A nanobody against a Bacteroidota type 11 methyltransferase

A lysine stands out from a helix at this site on the target, a type 11 methyltransferase from Bacteroidota, of which the sequence may cover a single domain. Beside the lysine lie hydrophobic side chains, a loop and a strand. All structures and binding outcomes described here were computed, and none was measured.

Target sequence: MKTVEIFKTDVRDEKNACKIIKFLLAKYNNVYKINFDLEDEDNILRVEANRTEIKIRDIIQTVVGLGYRCERIK

Starting nanobody (VHH): QVQLQESGGGSVQAGGSLKLSCAASGRTTIIFAMGWFRQAPGQDREFVATIDYDGDTDYADSVKGRFTISRDNAKNTGYLQMNSLKPEDTAVYYCAAAVGHRIGRGGPDDYWGQGTQVTVSS

Folding the sequences together gives this model.
């Protein structure tokens, strides 16, 4: 059972996006797939899980704690 | 949708060198990890090497010291420099890519190329 959560962010460049991906993968023990669509004007963060809960509030707080805006879309 | 195209395969004498390339195209997305795997006839696909976006690498013991994986993030292209080739290296070599996660030694479920033949003659 796959689940997906989408977030609007102000992450604008690939280098910073990769740092966030790396941090989130480590924090959640590689159980999520985490990527960005920086071509999207909302700089979409996409989090995918298979058979596990997506910790939405934690993700938002983490991305905000790293210095970026992050809000759930949907 | 990422598409992977391998190139640089061919035939070479034992002790020779080849450099494989893997060009990623399609949607502009972050390829967090790239890897090379290979499959000889009648055998299971085998891990060769992986490289993360920041340059961290992993190698199969059988290729350490002879093969070097690298990537050019600006070109979305990965490379496998293969030196001191042996007949045992003969295989179809597959490029793999992972969006949003690392590649383990078993390979990702994300994206794979069509493969390029490497043949090493004794």
């Amino acid at each position: 059972m796959k689940t997906v959560e989408i977030f609007k962010t102000d992450v604008r460049d690939e280098k910073n996006a990769c740092k966030i991906i790396k941090f989130l993968l480590a924090k959640y023990n590689n159980v999520y797939k985490i990527n960005f669509d920086l071509e999207d004007e909302d700089n979409i963060l996409r989090v995918e899980a298979n058979r596990t809960e997506i910790k939405i509030r934690d993700i938002i707080q983490t991305v905000v704690g790293l210095g970026y805006r992050c809000e759930r879309i949907k | 949708q990422v598409q992977l195209q391998e190139s640089g395969g061919g035939s070479v004498q034992a002790g020779g060198s080849l450099k494989l390339s893997c060009a990623a195209s399609g949607r502009t997305t972050i390829i967090f990890a790239m890897g090379w795997f290979r499959q000889a006839p009648g055998q299971d696909r085998e891990f060769v090497a992986t490289i993360d976006y920041d340059g961290d690498t992993d190698y199969a013991d059988s290729v350490k010291g002879r093969f070097t994986i690298s990537r050019d993030n600006a070109k979305n292209t990965g490379y496998l420099q293969m030196n001191s080739l042996k007949p045992e290296d003969t295989a179809v070599y597959y490029c793999a890519a992972a969006v949003g996660h690392r590649i383990g030694r078993g390979g990702p479920d994300d994206y794979w190329g069509q493969g390029t033949q490497v043949t090493v003659s004794s």

Residues are numbered sequentially along each chain, without an antibody numbering scheme. Initially the binder's CDR1 and CDR2 covered the target helix from Glu14 to Leu25, including the lysine, Lys22. CDR3 ran along the target strand at Lys33, Ile34 and Asn35. Each variant was made from, and compared with, the best design up to that point, called the baseline.

1. D54E lengthened a CDR2 aspartate that formed a salt bridge with the target's Lys22. The modelled interface improved, and this variant became the baseline. Glu54 kept the bridge, and its extra methylene may have let the carboxylate meet the lysine with less strain.

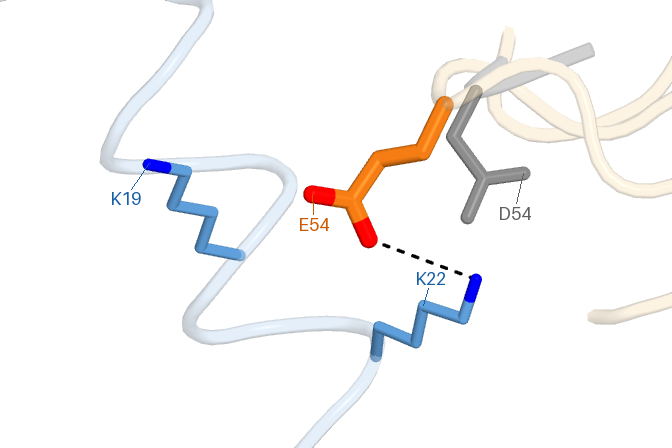
D54E beside the target's Lys19 and Lys22, with the old side chain gray, the new one orange and target residues blue. In every panel, a dashed line is a polar contact in that particular model; the text goes by what most predictions agree on, which may be fewer bonds.

2. E54P put proline in place of the same glutamate, the partner of the target's Lys22. Computed binding went down sharply, and no reliable complex emerged. Proline removes the charge and constrains the backbone, and either could have unsettled CDR2. Glu54 stayed.

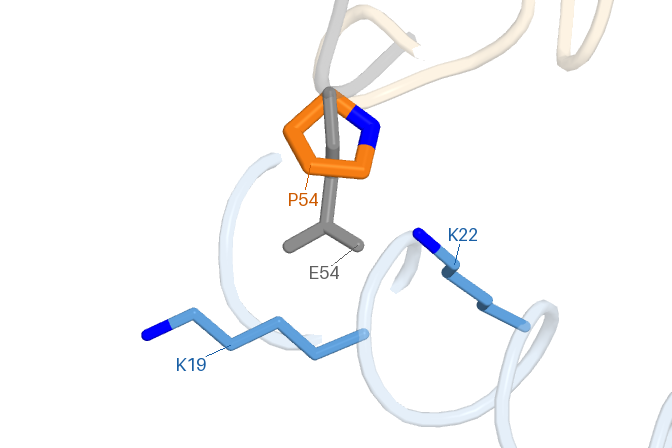
E54P with the target's Lys19 and Lys22.

3. T29Y in CDR1 came with V99S and P108A in CDR3. Thr29 had grazed the target's Asn35 and Phe36, Val99 had rested on Asn35, and Pro108 had no persistent contact. The variant ranked far better, and all three mutations entered the baseline. Tyr29 lay against the target's Asn35, Phe36, Asp37 and Arg46, while Ser99 only brushed Asn35 and Ala108 made no lasting contact. The binder's Gly100 gained a backbone hydrogen bond to Asn35, and its Asp110 lost a salt bridge with Lys33. A broad ring covering the strand plausibly helped, as might a smaller neighbour for Gly100, but no mutation was tested alone.

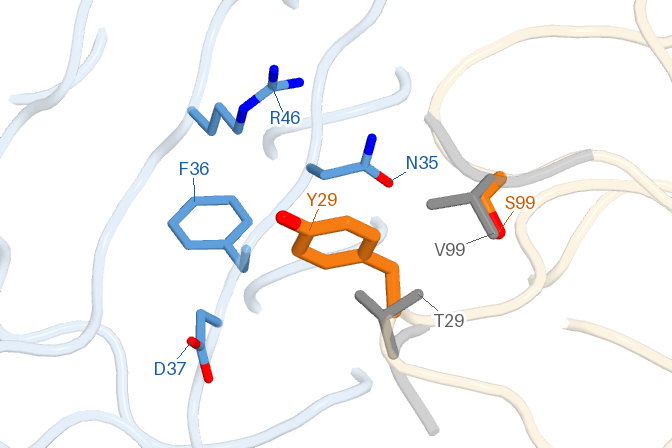
T29Y and V99S with the target's Asn35, Phe36, Asp37 and Arg46.

4. H101G removed a CDR3 side chain that lightly touched the target's Leu25 and Lys33. It was predicted to be strongly deleterious and was dropped. Gly101 still skimmed Leu25 and the binder's Phe32 picked up Cys18, but Gly100 lost its hydrogen bond to Asn35. Consecutive glycines may have left the loop too flexible to sit well on the strand.

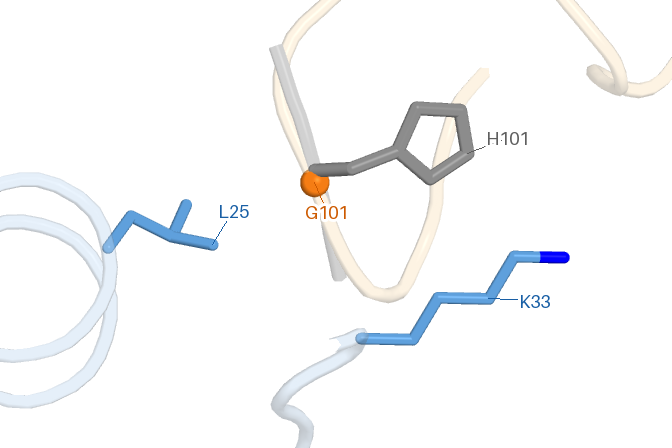
H101G near the target's Leu25 and Lys33.

5. R27K in CDR1 was combined with G100I and H101W in CDR3. Arg27 had a salt bridge with the target's Glu14, Gly100 had backbone hydrogen bonds to Ile34 and Asn35, and His101 sat loosely by Leu25 and Lys33. The combination underperformed badly in silico and was set aside, its placement on the target uncertain. Lysine preserves the charge at position 27, so the added CDR3 bulk seemed the likelier cause, though this was not isolated.

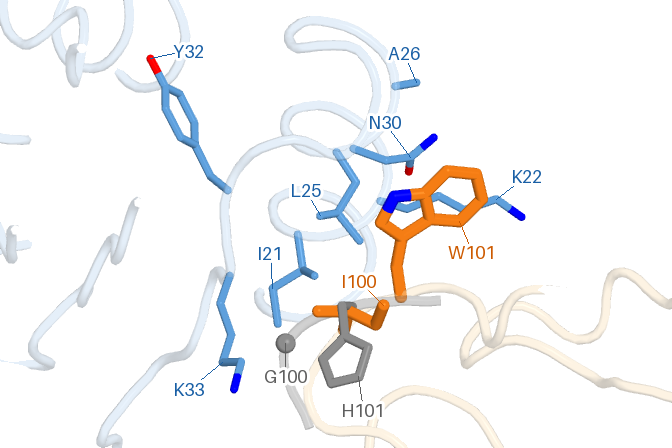
G100I and H101W laid onto the baseline's pose, with target residues including Lys22, Leu25, Tyr32 and Lys33.

6. G100L changed only the glycine whose backbone bonded to the target's Ile34 and Asn35. The variant ranked far worse, with no dependable pose, so Gly100 was retained. Backbone pairing brings two chains very close, and a side chain here may crowd the strand or disfavour a conformation that glycine adopts easily.

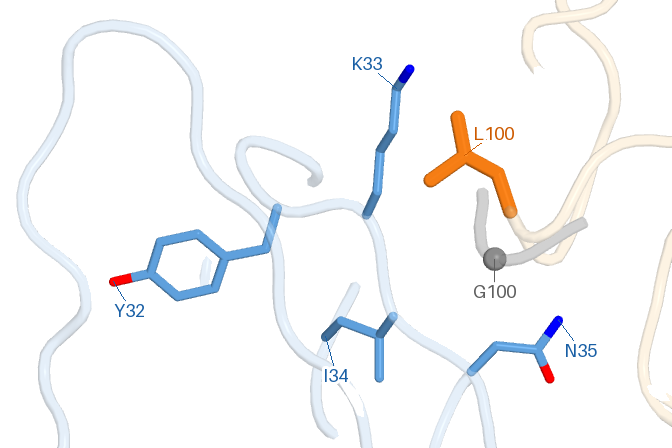
G100L beside the target's Tyr32, Lys33, Ile34 and Asn35.

7. F32L, D52S and R102I altered one position in each CDR. Phe32 had covered the target's Ile21, Lys22 and Leu25, Asp52 had a salt bridge with Lys22, and Arg102 made glancing contact with Lys22, Leu25 and Asn30. The modelled interface deteriorated severely, and none was kept. No binding mode could be assigned with confidence. Shrinking the ring and removing the acid could both have loosened the hold around Lys22, but the contributions could not be separated.

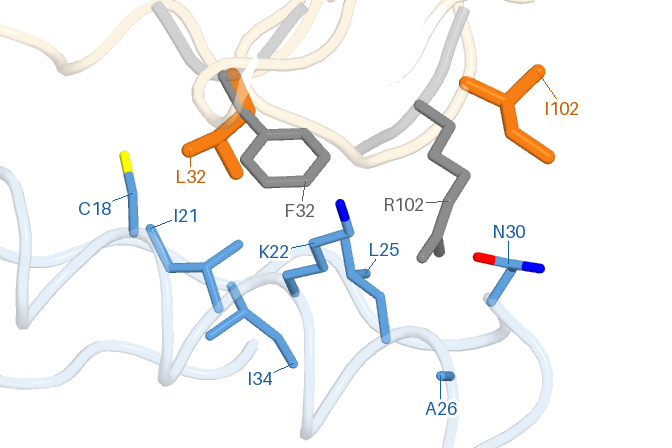
F32L and R102I laid onto the baseline's pose, with target residues including Ile21, Lys22, Leu25 and Asn30.

8. Y29R exchanged the CDR1 ring lying on the target's Asn35, Phe36, Asp37 and Arg46 for a flexible, positive side chain. Computed binding fell steeply, and Tyr29 stayed. The complex was no longer reliably modelled. Arginine might have paired with Asp37, but it offers less flat surface and would bring like charge towards Arg46.

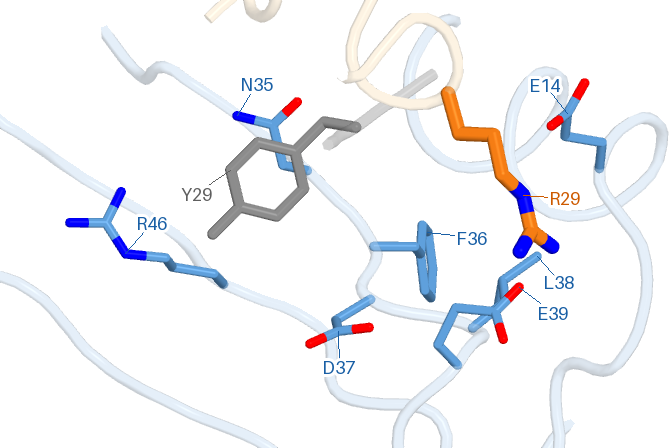
Y29R laid onto the baseline's pose, with target residues including Asn35, Phe36, Asp37 and Arg46.

9. I30F, D52L and G100D were made together. In CDR1, Ile30 had nestled against the target's Glu14 and Cys18, while Asp52 paired with Lys22 and Gly100 bonded to the strand. The set was predicted to be highly deleterious and was discarded, yielding no trustworthy pose. Losing the glycine might have sufficed, given variant 6, so little could be learned about phenylalanine at position 30.

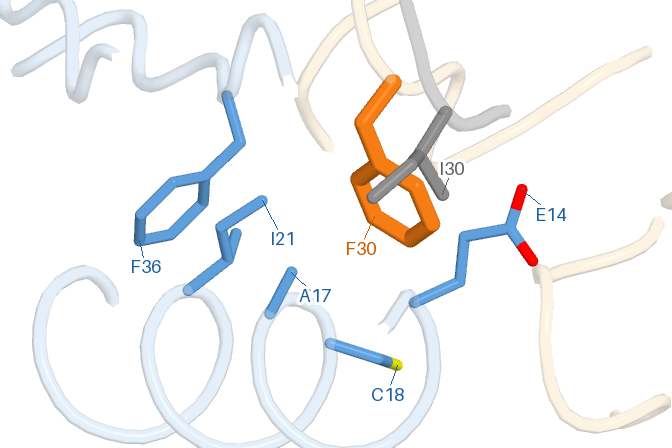
I30F among the target's Glu14, Ala17, Cys18, Ile21 and Phe36.

10. Y53L in CDR2 accompanied H101K and D109Y in CDR3. Tyr53 had hydrogen-bonded to the target's Glu14 and lain over Glu14, Lys15 and Cys18. His101 had brushed Leu25 and Lys33, and Asp109 had a salt bridge with Lys33. This variant ranked far worse, lacked a convincing pose and was not kept. Leucine cannot supply the tyrosine's hydrogen bond, and both CDR3 mutations made the charge near Lys33 more positive, so several causes were possible.

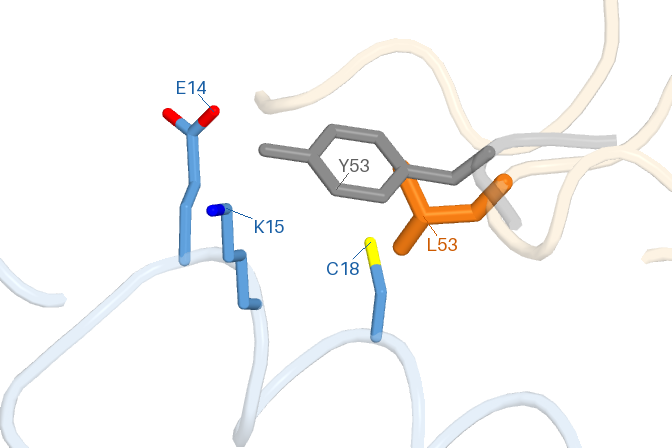
Y53L laid onto the baseline's pose, beside the target's Glu14, Lys15 and Cys18.

11. Y53R, on its own, replaced the tyrosine that bonded to the target's Glu14 and covered Lys15 and Cys18. It underperformed the baseline in silico by a wide margin, and Tyr53 remained. The binder's position became uncertain. Although arginine could in principle pair with Glu14, it probably fits the helix less closely than a ring, and the target's Lys15 and Lys19 may repel it.

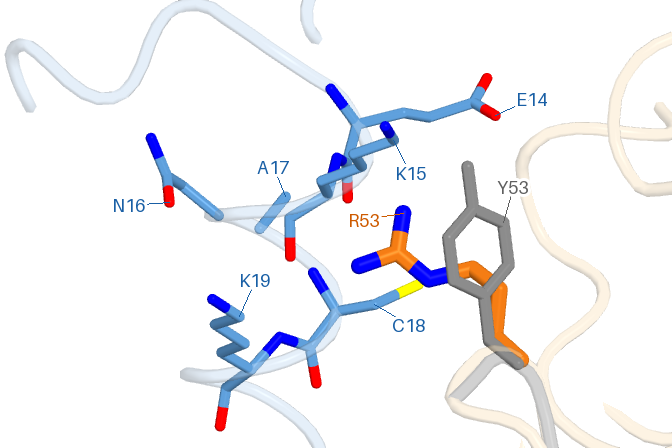
Y53R laid onto the baseline's pose, with target residues including Glu14, Lys15, Cys18 and Lys19.

12. A33E added an acid at a CDR1 position that had no persistent contact with the target. Computed binding went up, and the variant became the baseline. Glu33 made no lasting contact either, although Arg105 in CDR3 now leaned on the target's Asn30. The contacts did not clearly explain the gain, which may have come from loop positioning or longer-range attraction to this lysine-rich site.

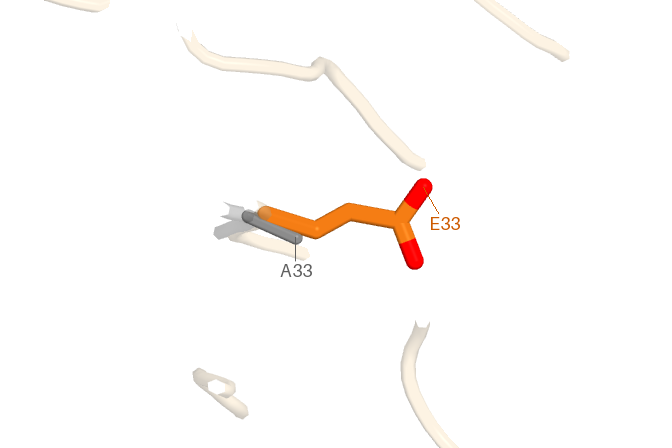
A33E, with no target residue close enough to be drawn.

13. D52H swapped the CDR2 aspartate paired with the target's Lys22 for a mostly neutral ring. The modelled interface deteriorated greatly, so Asp52 was kept. His52 only grazed the lysine. The binder's Phe32 gained contact with Cys18 and its His101 with Lys33, while Ile30 left Cys18 and Arg102 no longer held its like charge near Lys22. These shifts apparently could not make up for the missing salt bridge.

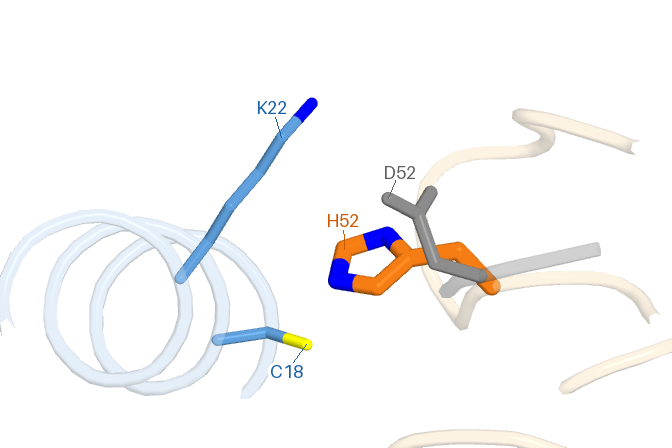
D52H with the target's Cys18 and Lys22.

14. I30L moved the branch point of the CDR1 side chain resting on the target's Glu14 and Cys18. It was predicted to be neutral, and the baseline kept Ile30. Leu30 held those contacts and reached Ile21, while the binder's Phe32 and Glu54 gained contact with Cys18, and His101 with Lys33. The patch seemed to accept either aliphatic shape, and extra contacts did not translate into a better ranking.

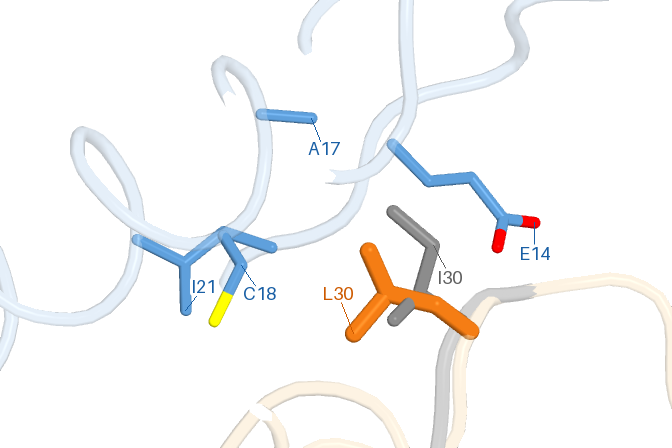
I30L among the target's Glu14, Ala17, Cys18 and Ile21.

15. G100E placed an acid at the glycine bonded to the target's Ile34 and Asn35. Computed binding dropped heavily, and the mutation was rejected. No credible pose was found. Any attraction to the target's nearby Lys33 or Arg46 was presumably outweighed by the cost of a side chain at this position.

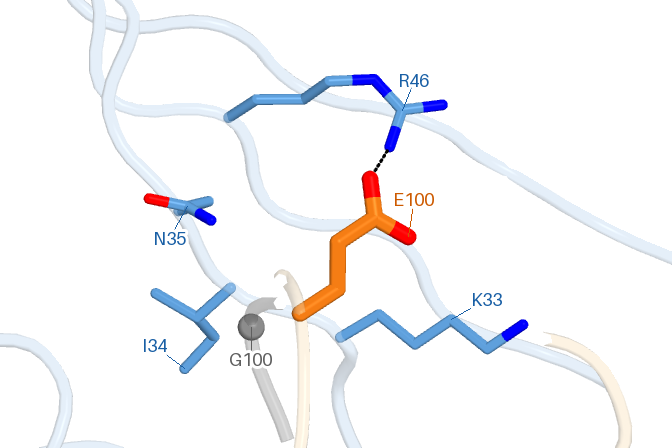
G100E near the target's Lys33, Ile34, Asn35 and Arg46.

16. G100T gave that glycine, the backbone partner of the target's Ile34 and Asn35, a small polar side chain. The variant ranked far worse, and Gly100 again stayed. Thr100 pressed against Lys33, Ile34 and Asn35 and kept the backbone bond to Ile34, but lacked the one to Asn35. Even a modest side chain appeared to disturb the pairing with the strand.

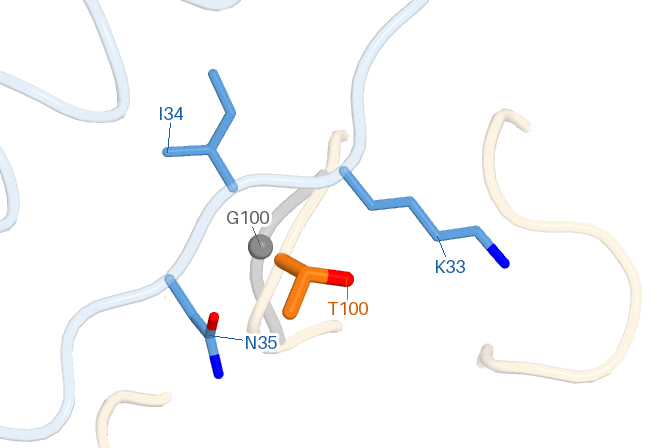
G100T against the target's Lys33, Ile34 and Asn35.

17. D52L in CDR2 was joined by S99T and G107P in CDR3. Asp52 had bridged to the target's Lys22, Ser99 had skimmed Lys33 and Asn35, and Gly107 had just reached Asn50. The combination was predicted to be deleterious and was not adopted. Leu52 met Lys22 without a salt bridge, Thr99 kept its light contacts, and Pro107 settled against Val31, Tyr32, Lys33 and Asn50. The binder's Arg102 no longer sat close to the charge of Lys22. Losing the acid probably hurt, as in variant 13. The proline's packing may have softened the loss, but was not tested separately.

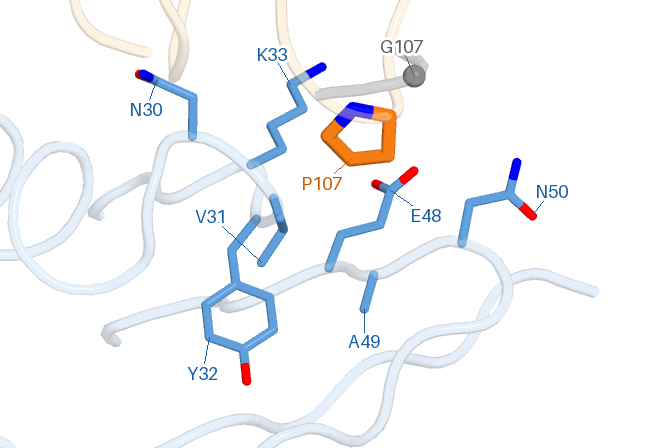
G107P with target residues including Val31, Tyr32, Lys33 and Asn50.

The best design overall was variant 12, carrying T29Y, A33E, D54E, V99S and P108A. It ranked far better than the start, and its interface was predicted with confidence.

Final sequence: QVQLQESGGGSVQAGGSLKLSCAASGRTYIIFEMGWFRQAPGQDREFVATIDYEGDTDYADSVKGRFTISRDNAKNTGYLQMNSLKPEDTAVYYCAAASGHRIGRGGADDYWGQGTQVTVSS

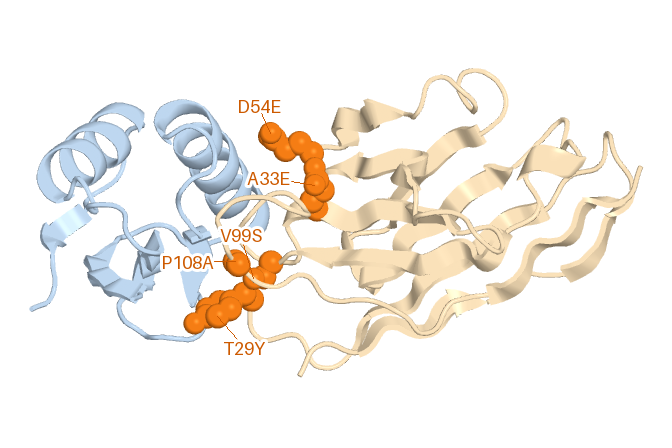
The final complex, with the target pale blue, the binder pale orange and side chains that differ from the start as orange spheres.

On the target helix, the predictions favored acids around Lys22, supplied by the binder's Asp52, Glu54 and Asp56. Glutamate ranked above aspartate at position 54, and every replacement of Asp52 came with poorer computed binding. The binder's Phe32 covered Ile21, Lys22 and Leu25, although it was never varied alone. Further along the helix, the models favored Tyr53 bonded to Glu14 and accepted isoleucine or leucine at position 30, with Arg27 also pairing with Glu14.

On the target strand, the predictions favored a flat aromatic at binder position 29, over Asn35, Phe36 and Asp37, and glycine at position 100 for backbone bonding to Ile34 and Asn35. His101 was preferred to glycine despite its light contacts. The rest of CDR3 met Asn30 through Arg105 and the Gly106 backbone, and Lys33 through Ala108. Glu33 in the binder was favored without touching the target.

The changes to avoid, on these predictions, were a side chain at position 100, arginine in place of Tyr29 or Tyr53, proline at position 54 and loss of the acid at position 52.